Substitutions in a minibinder against an acetyltransferase

The surface that the binder covers on this acetyltransferase is made of loops, short stretches of strand and the end of an N-terminal helix. It offers a patch of aromatic rings, prolines and aliphatic side chains, with charged groups around it. The binder is a helical protein of 63 residues that meets this patch with its second and third helices and the loop between them.

Target sequence: MEMKEFIAFCKEGYPIAGEDKELHGLLTQCSQEAMKITAELNGSYHEPEQVRELFCQLTGTEIDSSFLCFPPFYTDFGKNITIGKNVFLNTGCSFQDRGGIVIGDGTQIGMNVTMATLNHGFDQATRNTTYPFPIIIGKNVWIGSNATIAPGVTIGDNAVIGAGAVVTKDIPENAVAVGVPAKVIKYVQE

Starting binder: SPEKRALALELARELAPQLEREGGPEFNAKIMARFKDDDGNLDQELYFAFLDFLHEEIRRRRQ

All structures, and all verdicts on whether binding rises, falls or holds, are computed rather than measured. Each step makes a substitution in the reference, the best binder so far, which is initially the starting design.

1. If the binder takes on D52G, its engagement with the target is predicted to be impaired. D52, in helix 3, rests against target Y131, whereas glycine makes no lasting contact and is also a poor helix former. Either could explain the loss, which a new hydrogen bond from binder N41 to target K169 does not offset.

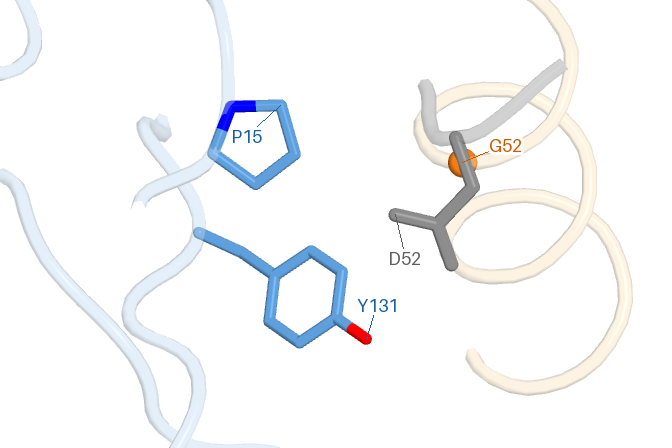
D52G near target P15 and Y131, with the old side chain in gray, the new residue in orange and the target's residues in blue. Each close-up shows one of several predicted models, with close polar atoms joined by dashes; a bond that most other predictions lack is treated as absent in the text.

2. Consider M32N: relative to the reference, the predicted affinity falls sharply. M32 reaches from helix 2 to target F133, P134 and G152, and with asparagine there the binder cannot be placed reliably. A short, polar amide is probably a poor replacement for a flexible, nonpolar chain on this surface.

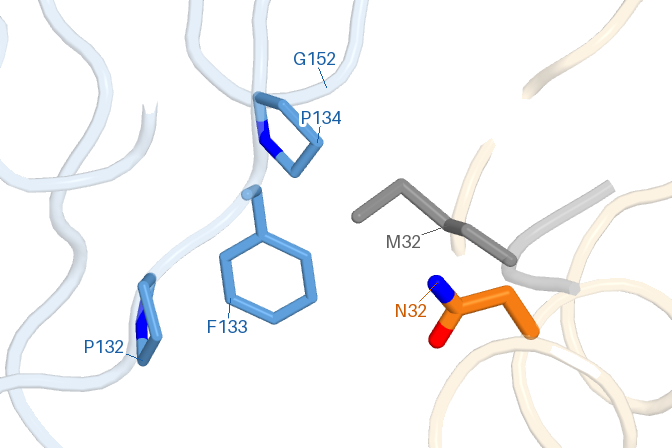
M32N beside target P132, F133, P134 and G152.

3. The N41Y variant is expected to bind about as tightly as the reference. In the binder's loop, N41 only grazes target K169. Tyrosine lies more fully against that lysine, and binder F48 gains a contact with target H120, but the extra packing brings no clear benefit and N41 stays.

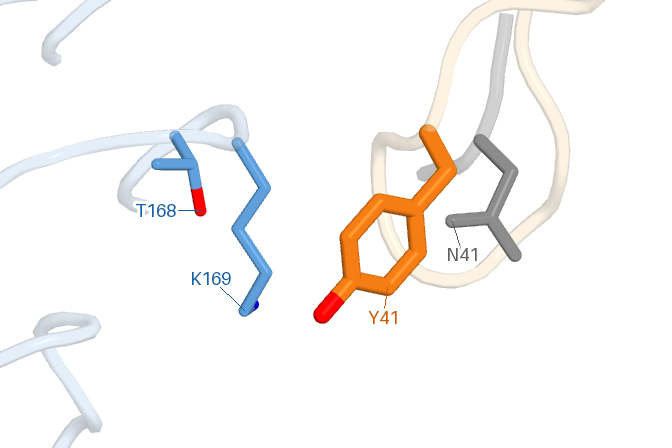
N41Y next to target T168 and K169.

4. Computationally, the binder carrying K36E binds far less favorably than the reference. The loop residue K36 donates a hydrogen bond to the backbone of target G152 and forms a salt bridge with target D170. Glutamate cannot play either role and would bring negative charge toward D170, which may be why the variant has no well-defined binding position.

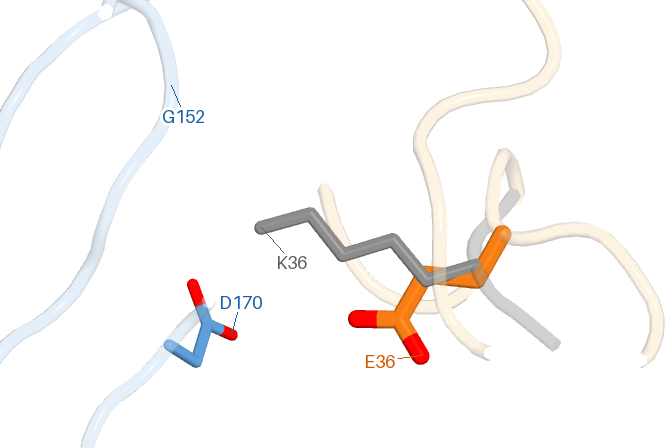
K36E, laid onto the earlier design's pose, with target G152 and D170.

5. With M32E, engagement is predicted to be severely impaired. The methionine's packing against target F133, P134 and G152 gives way to an uncertain placement of the whole binder. Burying a carboxylate against those residues would presumably strip it of water without supplying a partner.

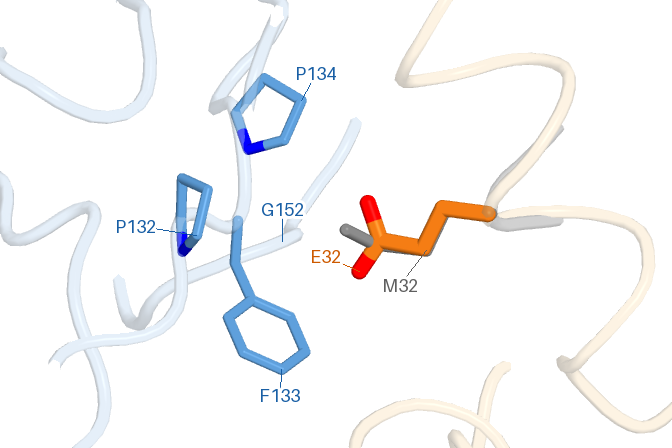
M32E with target P132, F133, P134 and G152.

6. Take H55F, which neither raises nor lowers the computed affinity appreciably. H55 in helix 3 lies against target Y14; phenylalanine keeps that contact and adds target P15, while binder N41 hydrogen-bonds to target K169. The site seems to accept either flat ring, and the reference keeps its histidine.

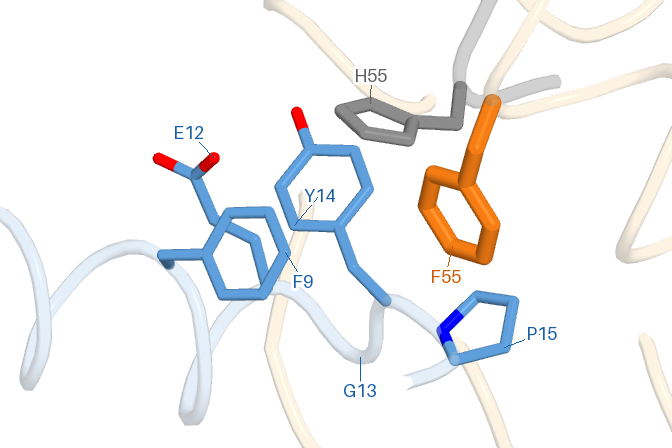
H55F among target F9, E12, G13, Y14 and P15.

7. The Y47L variant is modelled as binding much less tightly than the reference. Y47 in helix 3 sits against target F133, and with leucine no dependable complex emerges. Leucine is hydrophobic too, so the position probably needs something more, such as the reach or flat face of an aromatic ring.

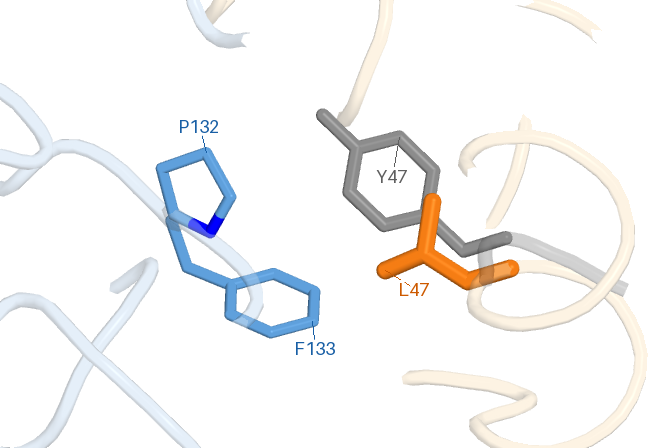
Y47L beside target P132 and F133.

8. In the calculation, the binder carrying E26V compares very unfavorably with the reference. E26 in helix 2 leans on target V102, and although valine might seem a natural partner, the variant's position on the target becomes uncertain. The old contact does not explain so large a loss; valine's shorter reach or lower helix propensity may contribute.

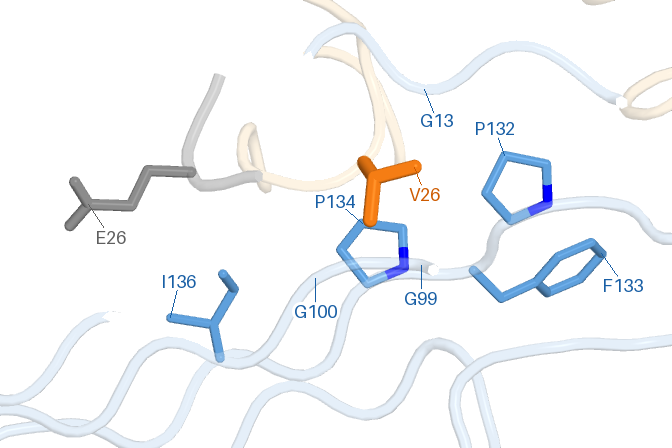
E26V, laid onto the earlier design's pose, with target residues including G100, F133, P134 and I136.

9. If the binder takes on A29I, its engagement is expected to weaken. A29 in helix 2 meets target I136, and isoleucine touches target P134 as well, but binder K36 loses its hydrogen bond to the backbone of target G152. The larger side chain may hold the helix slightly away from the surface, disturbing the loop that follows.

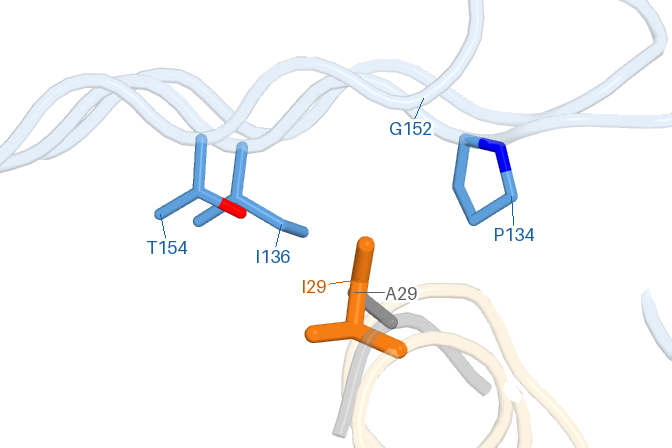
A29I among target P134, I136, G152 and T154.

10. Consider M32R, for which the predicted affinity is far below that of the reference. Arginine is long and flexible, yet no trustworthy arrangement replaces the methionine's contacts with target F133, P134 and G152. Since neutral polar, negative and positive side chains all fare badly here, the site most likely depends on nonpolar character.

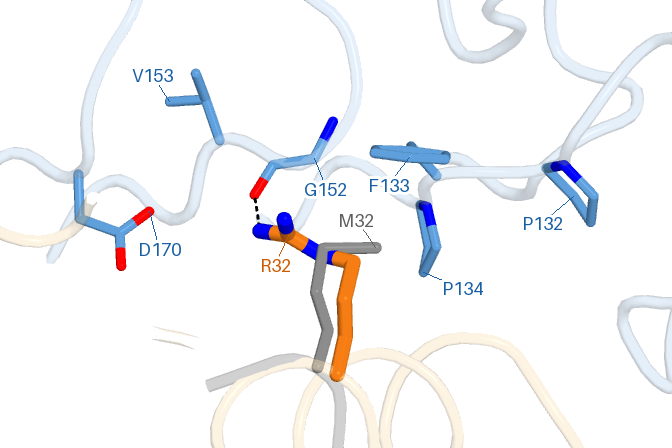
M32R with target P132, F133, P134, G152, V153 and D170.

11. The L19I variant is predicted to bind more tightly than the reference. L19 in helix 1 has no persistent contact with the target, while isoleucine brushes target E12 and Y14. Binder L54 also comes to rest on target Y14, and binder N41 hydrogen-bonds to target K169. That bond appeared in steps 1 and 6 without any gain, so better seating around Y14 is the more plausible explanation. L19I is carried forward as the new reference.

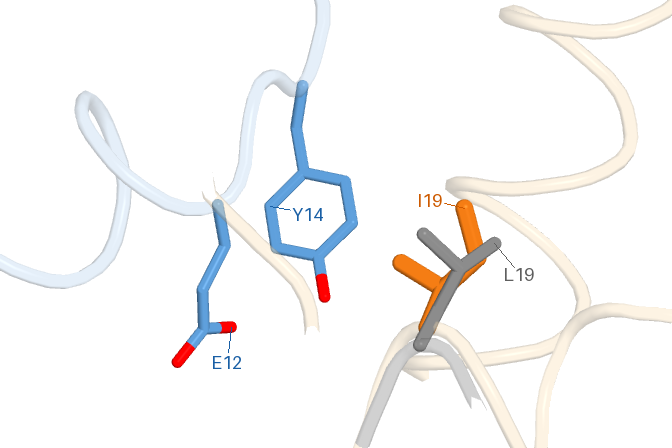
L19I near target E12 and Y14.

12. Computationally, adding F48I gives a binder that compares favorably with the reference. F48 in helix 3 spreads over target N119, F122, Y131 and F133, whereas isoleucine keeps only Y131 and F133. Meanwhile binder G40 forms a backbone-to-backbone hydrogen bond with target D170, binder Q44 reaches target F133, and binder N41 trades its hydrogen bond to target K169 for packing. The smaller side chain may let the neighboring loop settle more closely. The reference is now L19I/F48I.

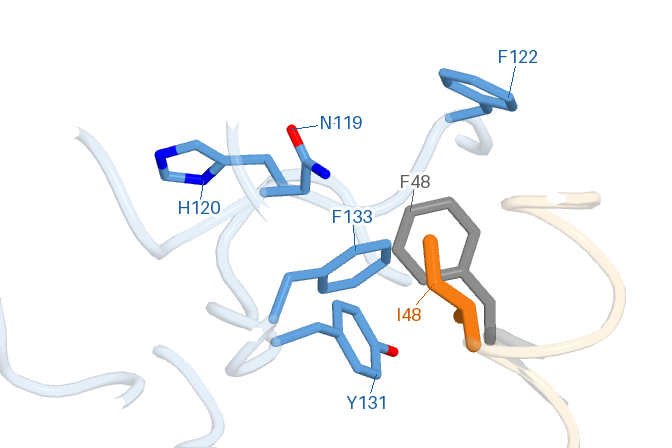
F48I among target N119, H120, F122, Y131 and F133.

13. With L51V, engagement is predicted to suffer. In the reference, L51 of helix 3 contacts target Y131 and P132; valine contacts target P15 and Y131. Binder Q44 gains a hydrogen bond to target N119, but binder H55 loses target F9 and binder I58 loses target Y14. The shorter, β-branched side chain may shift the helix at the expense of its C-terminal contacts.

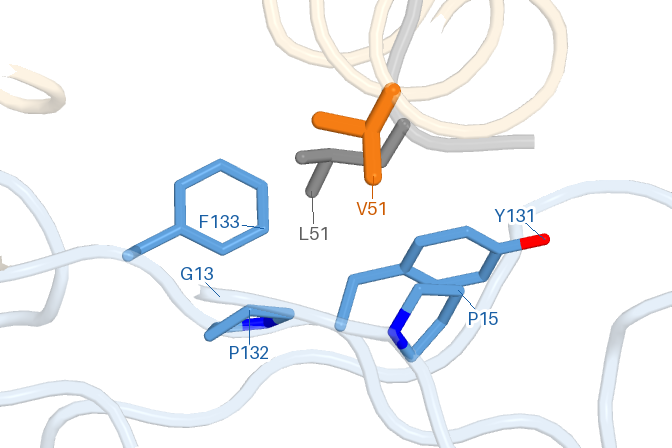
L51V with target G13, P15, Y131, P132 and F133.

14. Take G24Y, which greatly lowers the computed affinity. Glycine and tyrosine alike only skim target K11, yet binder H55 loses contact with target F9 and P15. The local contacts offer no explanation. G24 lies in the loop just before helix 2, which may need a backbone conformation that glycine adopts more easily.

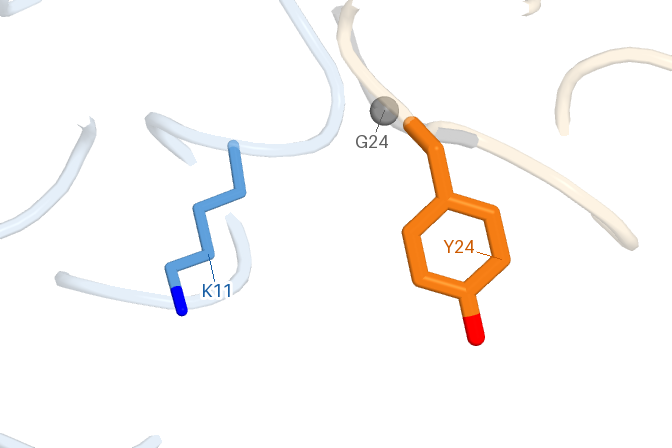
G24Y next to target K11.

15. The Y47F variant is expected to bind less tightly than the reference. Both rings lie against target F133, so the contacts do not reveal why. The milder penalty than with leucine, albeit on a different reference, suggests that the ring does much of the work and the hydroxyl adds something further.

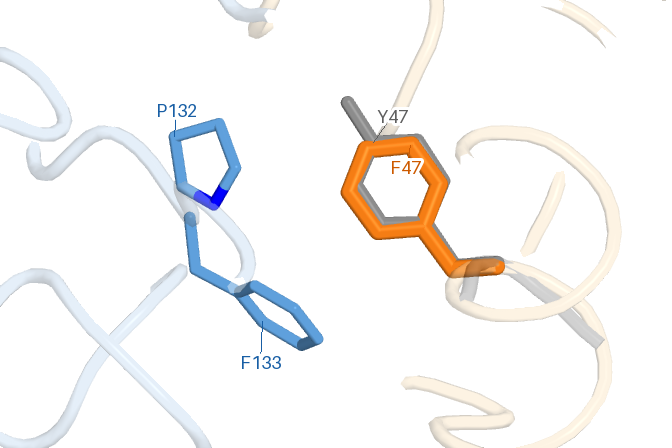
Y47F beside target P132 and F133.

16. In the calculation, the binder carrying I58K binds more favorably than the reference. I58, late in helix 3, contacts target Y14. Lysine keeps that contact, extends to target F9 and forms a salt bridge with target E12. Its methylenes can lie along the rings while its amine meets the carboxylate, which apparently outweighs losing the backbone hydrogen bond between binder G40 and target D170. I58K is kept.

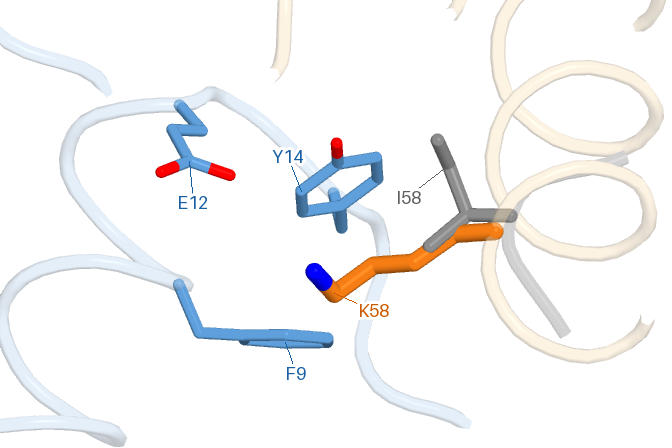
I58K among target F9, E12 and Y14.

The best design overall is L19I/F48I/I58K. It is predicted to bind far better than the starting design, and its interface is modelled with confidence.

Final binder: SPEKRALALELARELAPQIEREGGPEFNAKIMARFKDDDGNLDQELYIAFLDFLHEEKRRRRQ

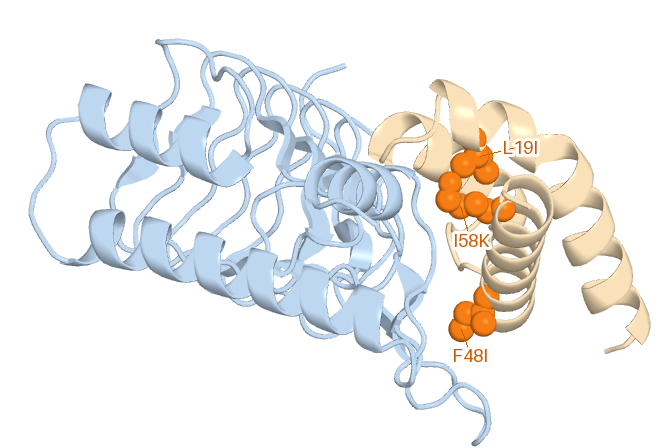
The final complex, with the target in pale blue, the binder in pale orange and the side chains of L19I/F48I/I58K as orange spheres.

The predictions favor a binder that covers target Y131 through I136 with closely fitted, largely nonpolar side chains. On the binder, that means methionine at 32, tyrosine at 47 and leucine at 51. More bulk is not necessarily better, since alanine is preferred to isoleucine at 29, and isoleucine to phenylalanine at 48.

Around that core, they favor lysines facing the target's acids: binder K36 at target D170 and the G152 backbone, and binder K58 at target E12, alongside F9 and Y14. Isoleucine at binder position 19 appears to support the packing around target Y14. There is some freedom at binder position 41, which accepts asparagine or tyrosine, and at 55, which accepts histidine or phenylalanine.

The binder changes most strongly disfavored are a polar or charged residue at 32, a charge reversal at 36, leucine at 47, valine at 26 and tyrosine in place of the loop glycine at 24. Removing the hydroxyl at 47, shortening 51 to valine or reducing 52 to glycine is also predicted to weaken binding.